Refining a nanobody against a Cytophagales endonuclease domain

The target is an endonuclease domain-containing protein from Cytophagales, and the sequence shown may be just one domain of it.

Target sequence: MPRHPYYAWLKPYARRLRNHSTPGEIRLWCEVLRARKFYGYQFNRQLSIGRYIADFACRKLSLVVELDGKSHQYKVEEDRIRDEFMQSLGYRVVRIAESEVMNNLDNVIRTLESYLPENKSE

Starting nanobody: QVQLQESGGGLVQAGGSLRLSCKASGITLSNYPTTWYRQAPGKERELVALIFPEDLTKTVDSVKGRFTISRDNVQNTVYLEMNNLKPEDTAVYYCNAFNPKGGGEYWGQGTQVTVSS

Modelled complex:
Amino acid sequence: MPRHPYYAWLKPYARRLRNHSTPGEIRLWCEVLRARKFYGYQFNRQLSIGRYIADFACRKLSLVVELDGKSHQYKVEEDRIRDEFMQSLGYRVVRIAESEVMNNLDNVIRTLESYLPENKSE
Amino acid sequence: QVQLQESGGGLVQAGGSLRLSCKASGITLSNYPTTWYRQAPGKERELVALIFPEDLTKTVDSVKGRFTISRDNVQNTVYLEMNNLKPEDTAVYYCNAFNPKGGGEYWGQGTQVTVSS
């Protein structure tokens, strides 16, 4: 049986997004996340989660990292629905302004560190 | 309020041409992967063509060379130009805008295309 139509274009679209990364996406990826640089965790760029595509995700941390550009006027009910879907799968969604990645990367790193497991009883 | 409005359907003889339009309000289509689907009676809805925000297009093999998808960003409209129409192209054609990065999913109500032999 052929795949459901909605999935047929997600993979090529995700690949295109990886090839057209913003300066903040490039910086966060190259300096912080790629090659297990962030405490040995594997992050993926433009990862499909159901029918959505996350900017960055780490399955082991159940963490989605979204970089927001300057235009926040499009935060609509549909973005809430998308976030609720990801949360229903166990993901935590953290949103970071691209300007923070470019201007305050150390603060971004500290924010991401707050999602690491800290409980010694585990 | 987001609306997608299809138009341009109708009855046409085999070998003929039609141009479908999908005009959007409430969203900017250049920010949305936009897709034409079609559904013939008793069949599953199927992908026909899509256009990405960066203007890359794809069409399915069954319509390749006959159908062309395009976008006019000033009119906020996506088109499906259909040439050399065949009876098997008979279906209701639907416009869909869905951004997997956020912003939701929207469908038009459809426009009927009927190709007579």

The target's site includes a helical stretch bearing Y6, W9, Y13 and R16, a loop and strand region around R51, Y52 and I53, and the helical residues E78, D79 and R82. Numbering is sequential along each chain and follows no antibody scheme. All structures here are computed, and every binding outcome is predicted from them rather than measured. Each round makes one replacement in the running best, initially the starting nanobody.

What is the call on F to H at position 98: keep, cut or indifferent? Cut; predicted binding worsens. In the binder's CDR3, F98 packs against the target's W9, R51 and Y52. Histidine retains R51 and Y52 and hydrogen bonds to Y6 and R51, but loses W9 as the pose shifts. A hydrophobic ring seems to suit these aromatic surroundings better than a polar one.

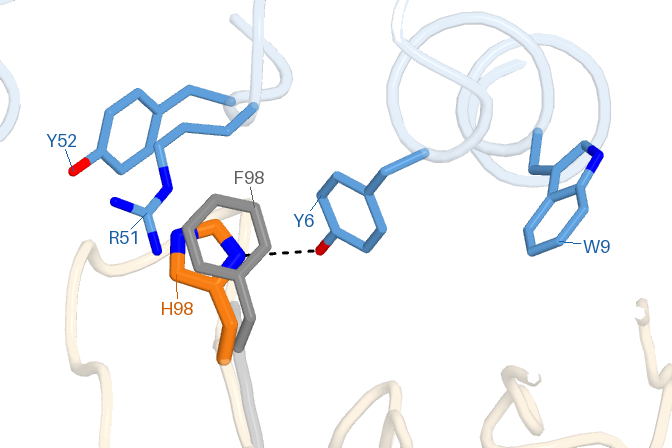
F to H at position 98 near target Y6, W9, R51 and Y52, with the old side chain gray, the new one orange and target residues blue. Dashes in these pictures mark polar contacts in a single prediction; some don't hold up in repeat predictions, and the text doesn't count them.

Does F to V at position 98 disrupt association with the target? Yes, predicted association is severely disrupted. The packing on target W9, R51 and Y52 gives way to a complex that cannot be modelled reliably. Valine is hydrophobic but short, so this position probably needs phenylalanine's size as well as its nonpolar character.

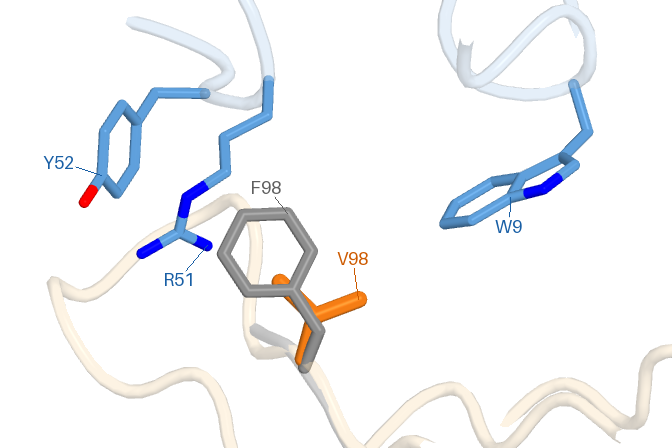
F to V at position 98, with target W9, R51 and Y52.

Is the variant with G to P at position 103 a stronger binder than the running best? No, it is predicted to be about equivalent. This CDR3 glycine only grazes target E78, whereas proline rests against H72, K75 and E78. The pose shifts, bringing binder L47 onto the target but taking binder P33, F98 and P100 off target W9. Gains and losses may cancel, and glycine stays.

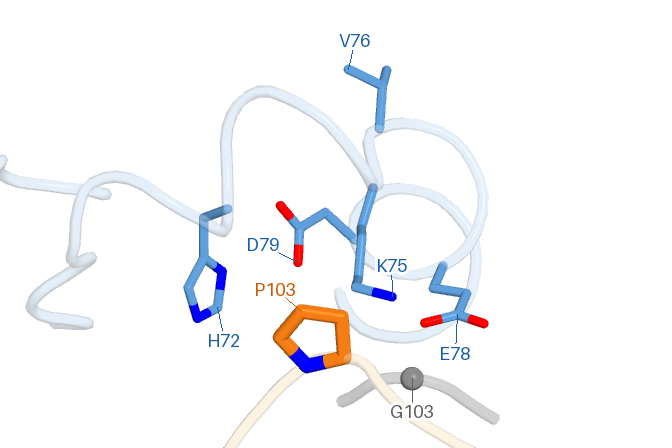
G to P at position 103, with target H72, K75, V76, E78 and D79.

Is G to L at position 103 positive, negative or null for affinity? Negative, by the prediction. Like glycine, leucine hardly reaches target E78, while binder F98 gains packing on target Y6. These contacts do not explain the decline.

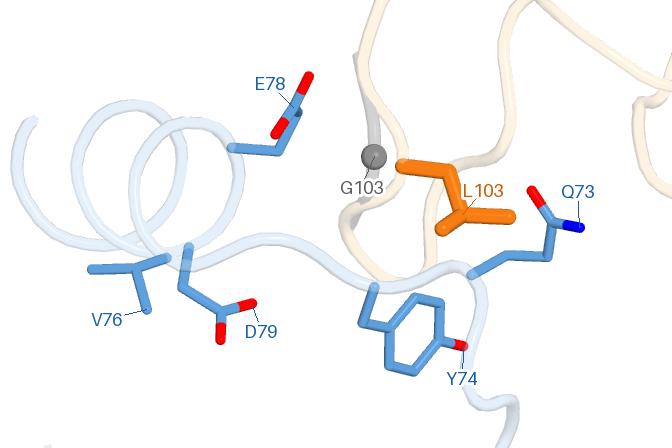
G to L at position 103, with target Q73, Y74, V76, E78 and D79.

Up, down or flat: where does binding go after P to T at position 100? Down, in the model. The CDR3 proline nestles among target W9, L10, Y13, Y52 and I53, and forms a backbone-to-backbone hydrogen bond with I53. Threonine preserves that bond, and its backbone makes another to target R82, but the pose shifts and its packing shrinks to I53. Proline's rigid, nonpolar ring probably fits this hydrophobic patch better.

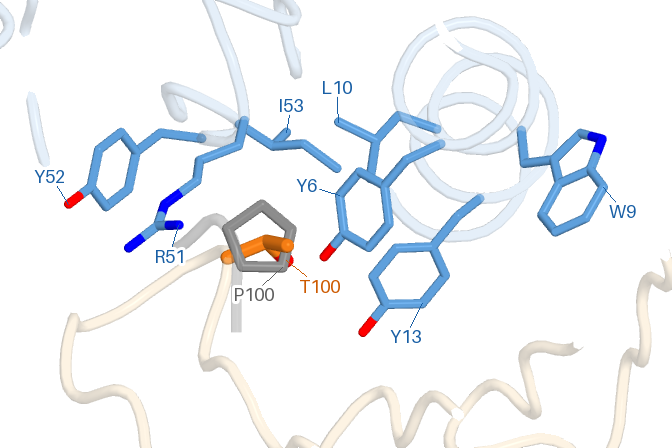
P to T at position 100, with target Y6, W9, L10, Y13, R51, Y52 and I53.

Can you tell how binding shifts, if at all, with P to A at position 33? Predicted binding shifts upward, and this variant becomes the running best. The CDR1 proline lies against target W9 and Y13, while alanine makes no lasting contact. The binder resettles: its L47 gains target H4 and W9, and its L50 gains Y6. Meanwhile its F98 and P100 leave W9, and its E54 loses a salt bridge to R16. The smaller residue may allow a better overall fit, though similar shifts in earlier rounds bring no benefit.

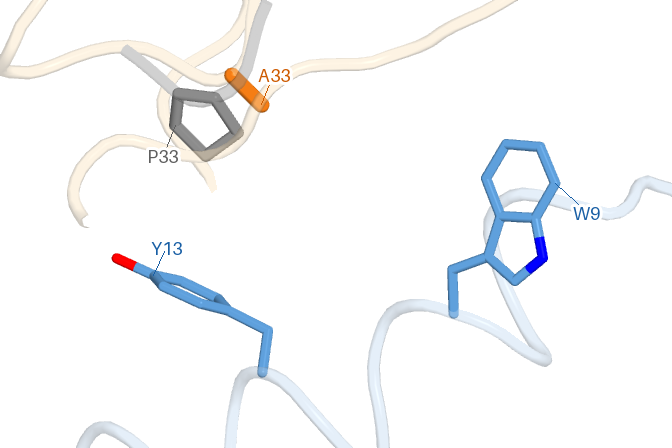
P to A at position 33, with target W9 and Y13.

Keep, cut or indifferent: what is the call on E to L at position 54? Keep; predicted binding improves, and the running best now carries A33 and L54. The CDR2 glutamate, already without its salt bridge, packs against target R16 and hydrogen bonds to it through the backbone. Leucine does both and also reaches target L17 and H20. The wider nonpolar contact is the likely benefit.

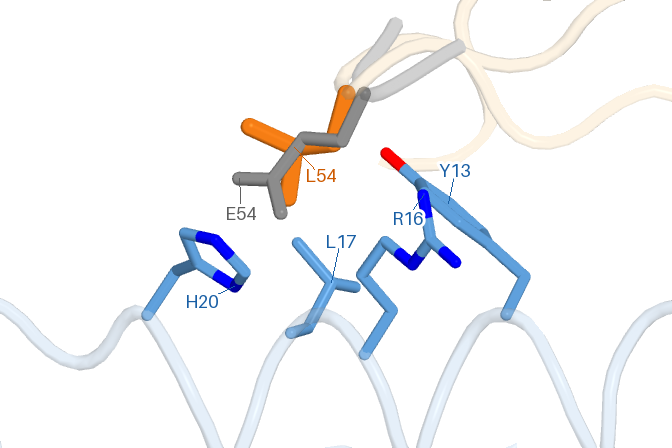
E to L at position 54, with target Y13, R16, L17 and H20.

Does L to E at position 50 disrupt association? Yes, modelled association weakens. In CDR2, L50 sits against target Y6 and W9, and glutamate retains only W9. Binder F52 also loses target Y6 and L10, although binder K58 and P100 gain packing. A charged group is probably a poor partner for these aromatic rings.

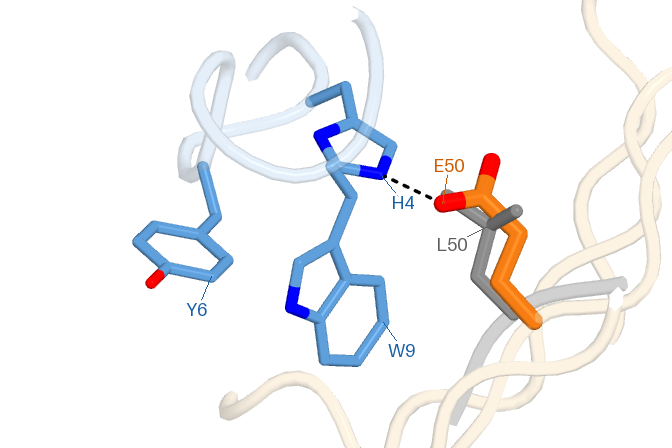
L to E at position 50, with target H4, Y6 and W9.

Does L to F at position 50 give a stronger binder than the running best? No, it is predicted to be far weaker. Phenylalanine touches target Y6 and W9 just as leucine does, but the binder's framework residues L47 and V60 lose W9, while its L56 and P100 gain packing. The ring may crowd its neighbours, though the contacts hardly account for so large a drop. Leucine remains.

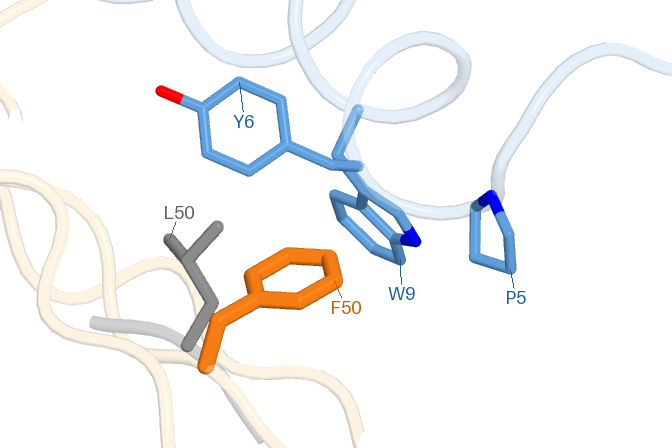
L to F at position 50, with target P5, Y6 and W9.

How would you rate L to M at position 56 for affinity: positive, negative or null? Null, most likely, going by the prediction. Both side chains lie against target P12, Y13 and R16, although binder L54 slips off target L17. Similar size and hydrophobicity probably make them interchangeable at this CDR2 position, and leucine stays.

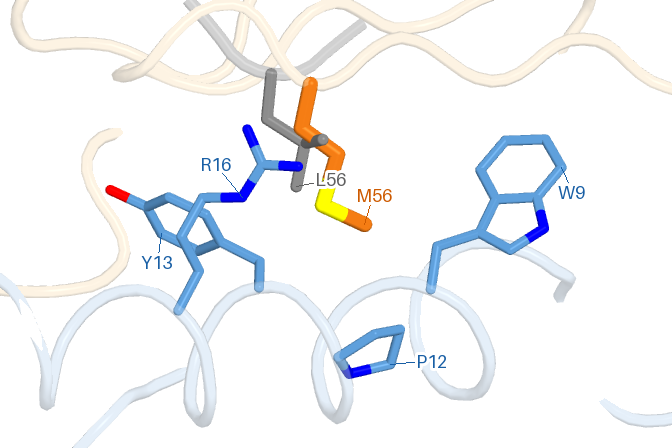
L to M at position 56, with target W9, P12, Y13 and R16.

Is binding up, down or flat after T to R at position 59? Flat, as computed. Either residue only brushes target W9 from CDR2, and binder Y37 loses its contact with target H4. The added charge finds no partner on the target, and threonine is retained.

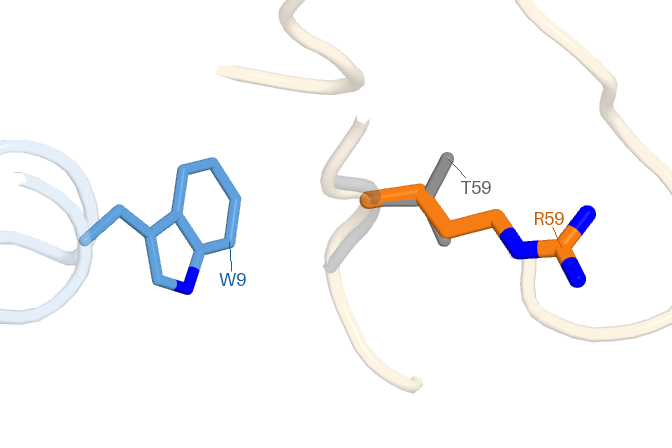
T to R at position 59, with target W9.

How does binding shift, if at all, with P to D at position 100? Predicted binding shifts sharply downward. In the running best, the proline packs on target Y13 and keeps its backbone bond to I53. With aspartate, no dependable binding arrangement emerges. As with threonine, losing the rigid nonpolar ring probably hurts, and a charge beside hydrophobic residues may add to the cost.

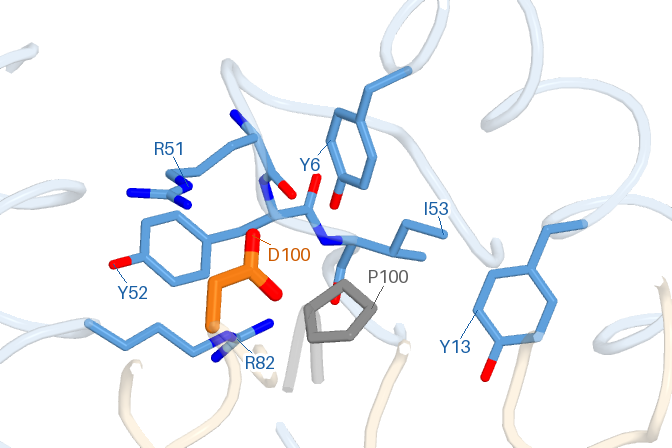
P to D at position 100, laid onto the earlier design's pose, with target Y6, Y13, R51, Y52, I53 and R82.

What is the call on G to D at position 26: keep, cut or indifferent? Indifferent; predicted binding is flat. This CDR1 position makes no consistent contact with the target in either form, which probably explains why the charge is tolerated. Glycine stays.

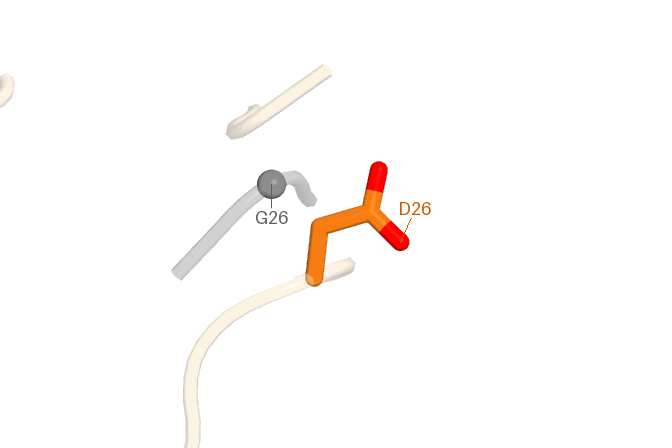
G to D at position 26, with no target residue close enough to be drawn.

Does Y to Q at position 106 disrupt association? No, predicted association is essentially unaffected. The CDR3 tyrosine hydrogen bonds to target E78, while glutamine holds no stable contact, and binder L47 also leaves target H4. The bond seems to contribute little, perhaps because water can substitute for it. Tyrosine is retained.

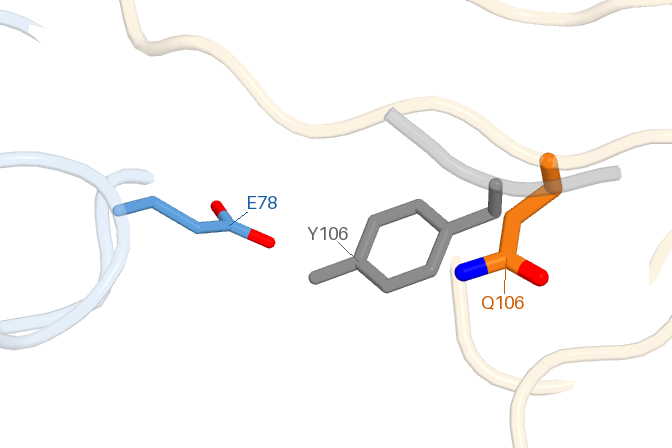
Y to Q at position 106, with target E78.

Is the variant with N to I at position 99 a stronger binder than the running best? No, the prediction is much weaker. The asparagine scarcely touches target Y52, yet isoleucine leaves the binder without a credible pose. Direct contacts cannot explain this. Lying between binder F98 and P100, asparagine may help shape CDR3 in a way that a branched hydrophobic residue cannot.

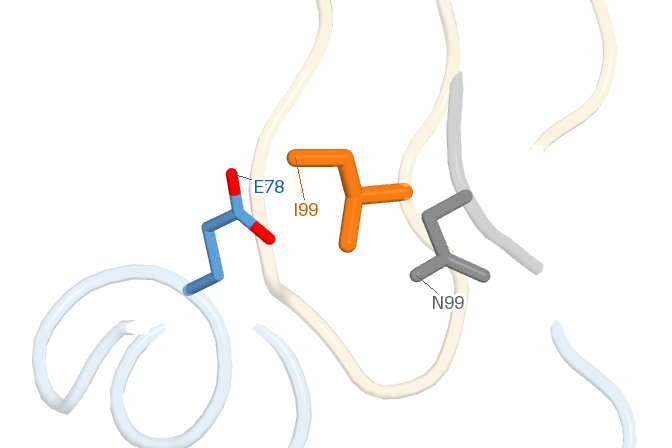
N to I at position 99, laid onto the earlier design's pose, with target E78.

Is I to R at position 27 positive, negative or null for affinity? Null, according to the model. The CDR1 isoleucine has no regular contact with the target. Arginine forms a salt bridge with target E78, but also presses against the positively charged K75. Attraction and repulsion may offset each other, so isoleucine stays.

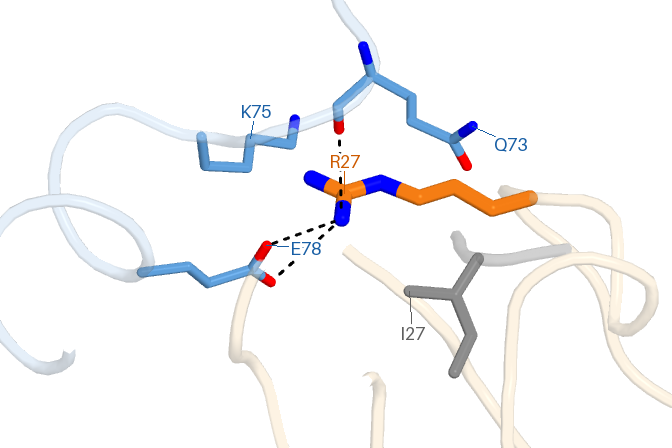
I to R at position 27, with target Q73, K75 and E78.

The best design overall carries P to A at position 33 and E to L at position 54. It is predicted to bind far better than the starting nanobody, with a confidently modelled interface.

Final nanobody: QVQLQESGGGLVQAGGSLRLSCKASGITLSNYATTWYRQAPGKERELVALIFPLDLTKTVDSVKGRFTISRDNVQNTVYLEMNNLKPEDTAVYYCNAFNPKGGGEYWGQGTQVTVSS

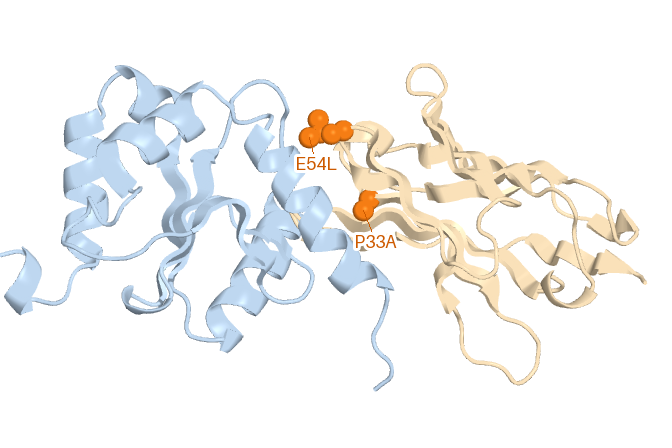
The whole final complex, with the target pale blue, the binder pale orange and the side chains that differ from the start as orange spheres.

The predictions favor a binder that covers the target's helical face, from Y6 to L17, with well-fitting nonpolar side chains. On the binder, that means leucine at 50 and 54, leucine or methionine at 56, and a small alanine at 33. In CDR3 they favor phenylalanine at 98 against target Y6, R51 and Y52, asparagine at 99, and proline at 100 beside target Y13 and I53. The modelled interface also draws on binder L47 and F52 for packing, and on salt bridges from binder K101 to target D55 and binder E105 to target R51, though these positions are untested.

The predictions argue against charge at binder positions 50 and 100, an aromatic ring at 50, a smaller or more polar residue at 98, isoleucine at 99, threonine at 100 and leucine at 103. The replacements tried at 26, 27, 59 and 106 matter little to predicted binding, even when they make or break a polar contact with target E78.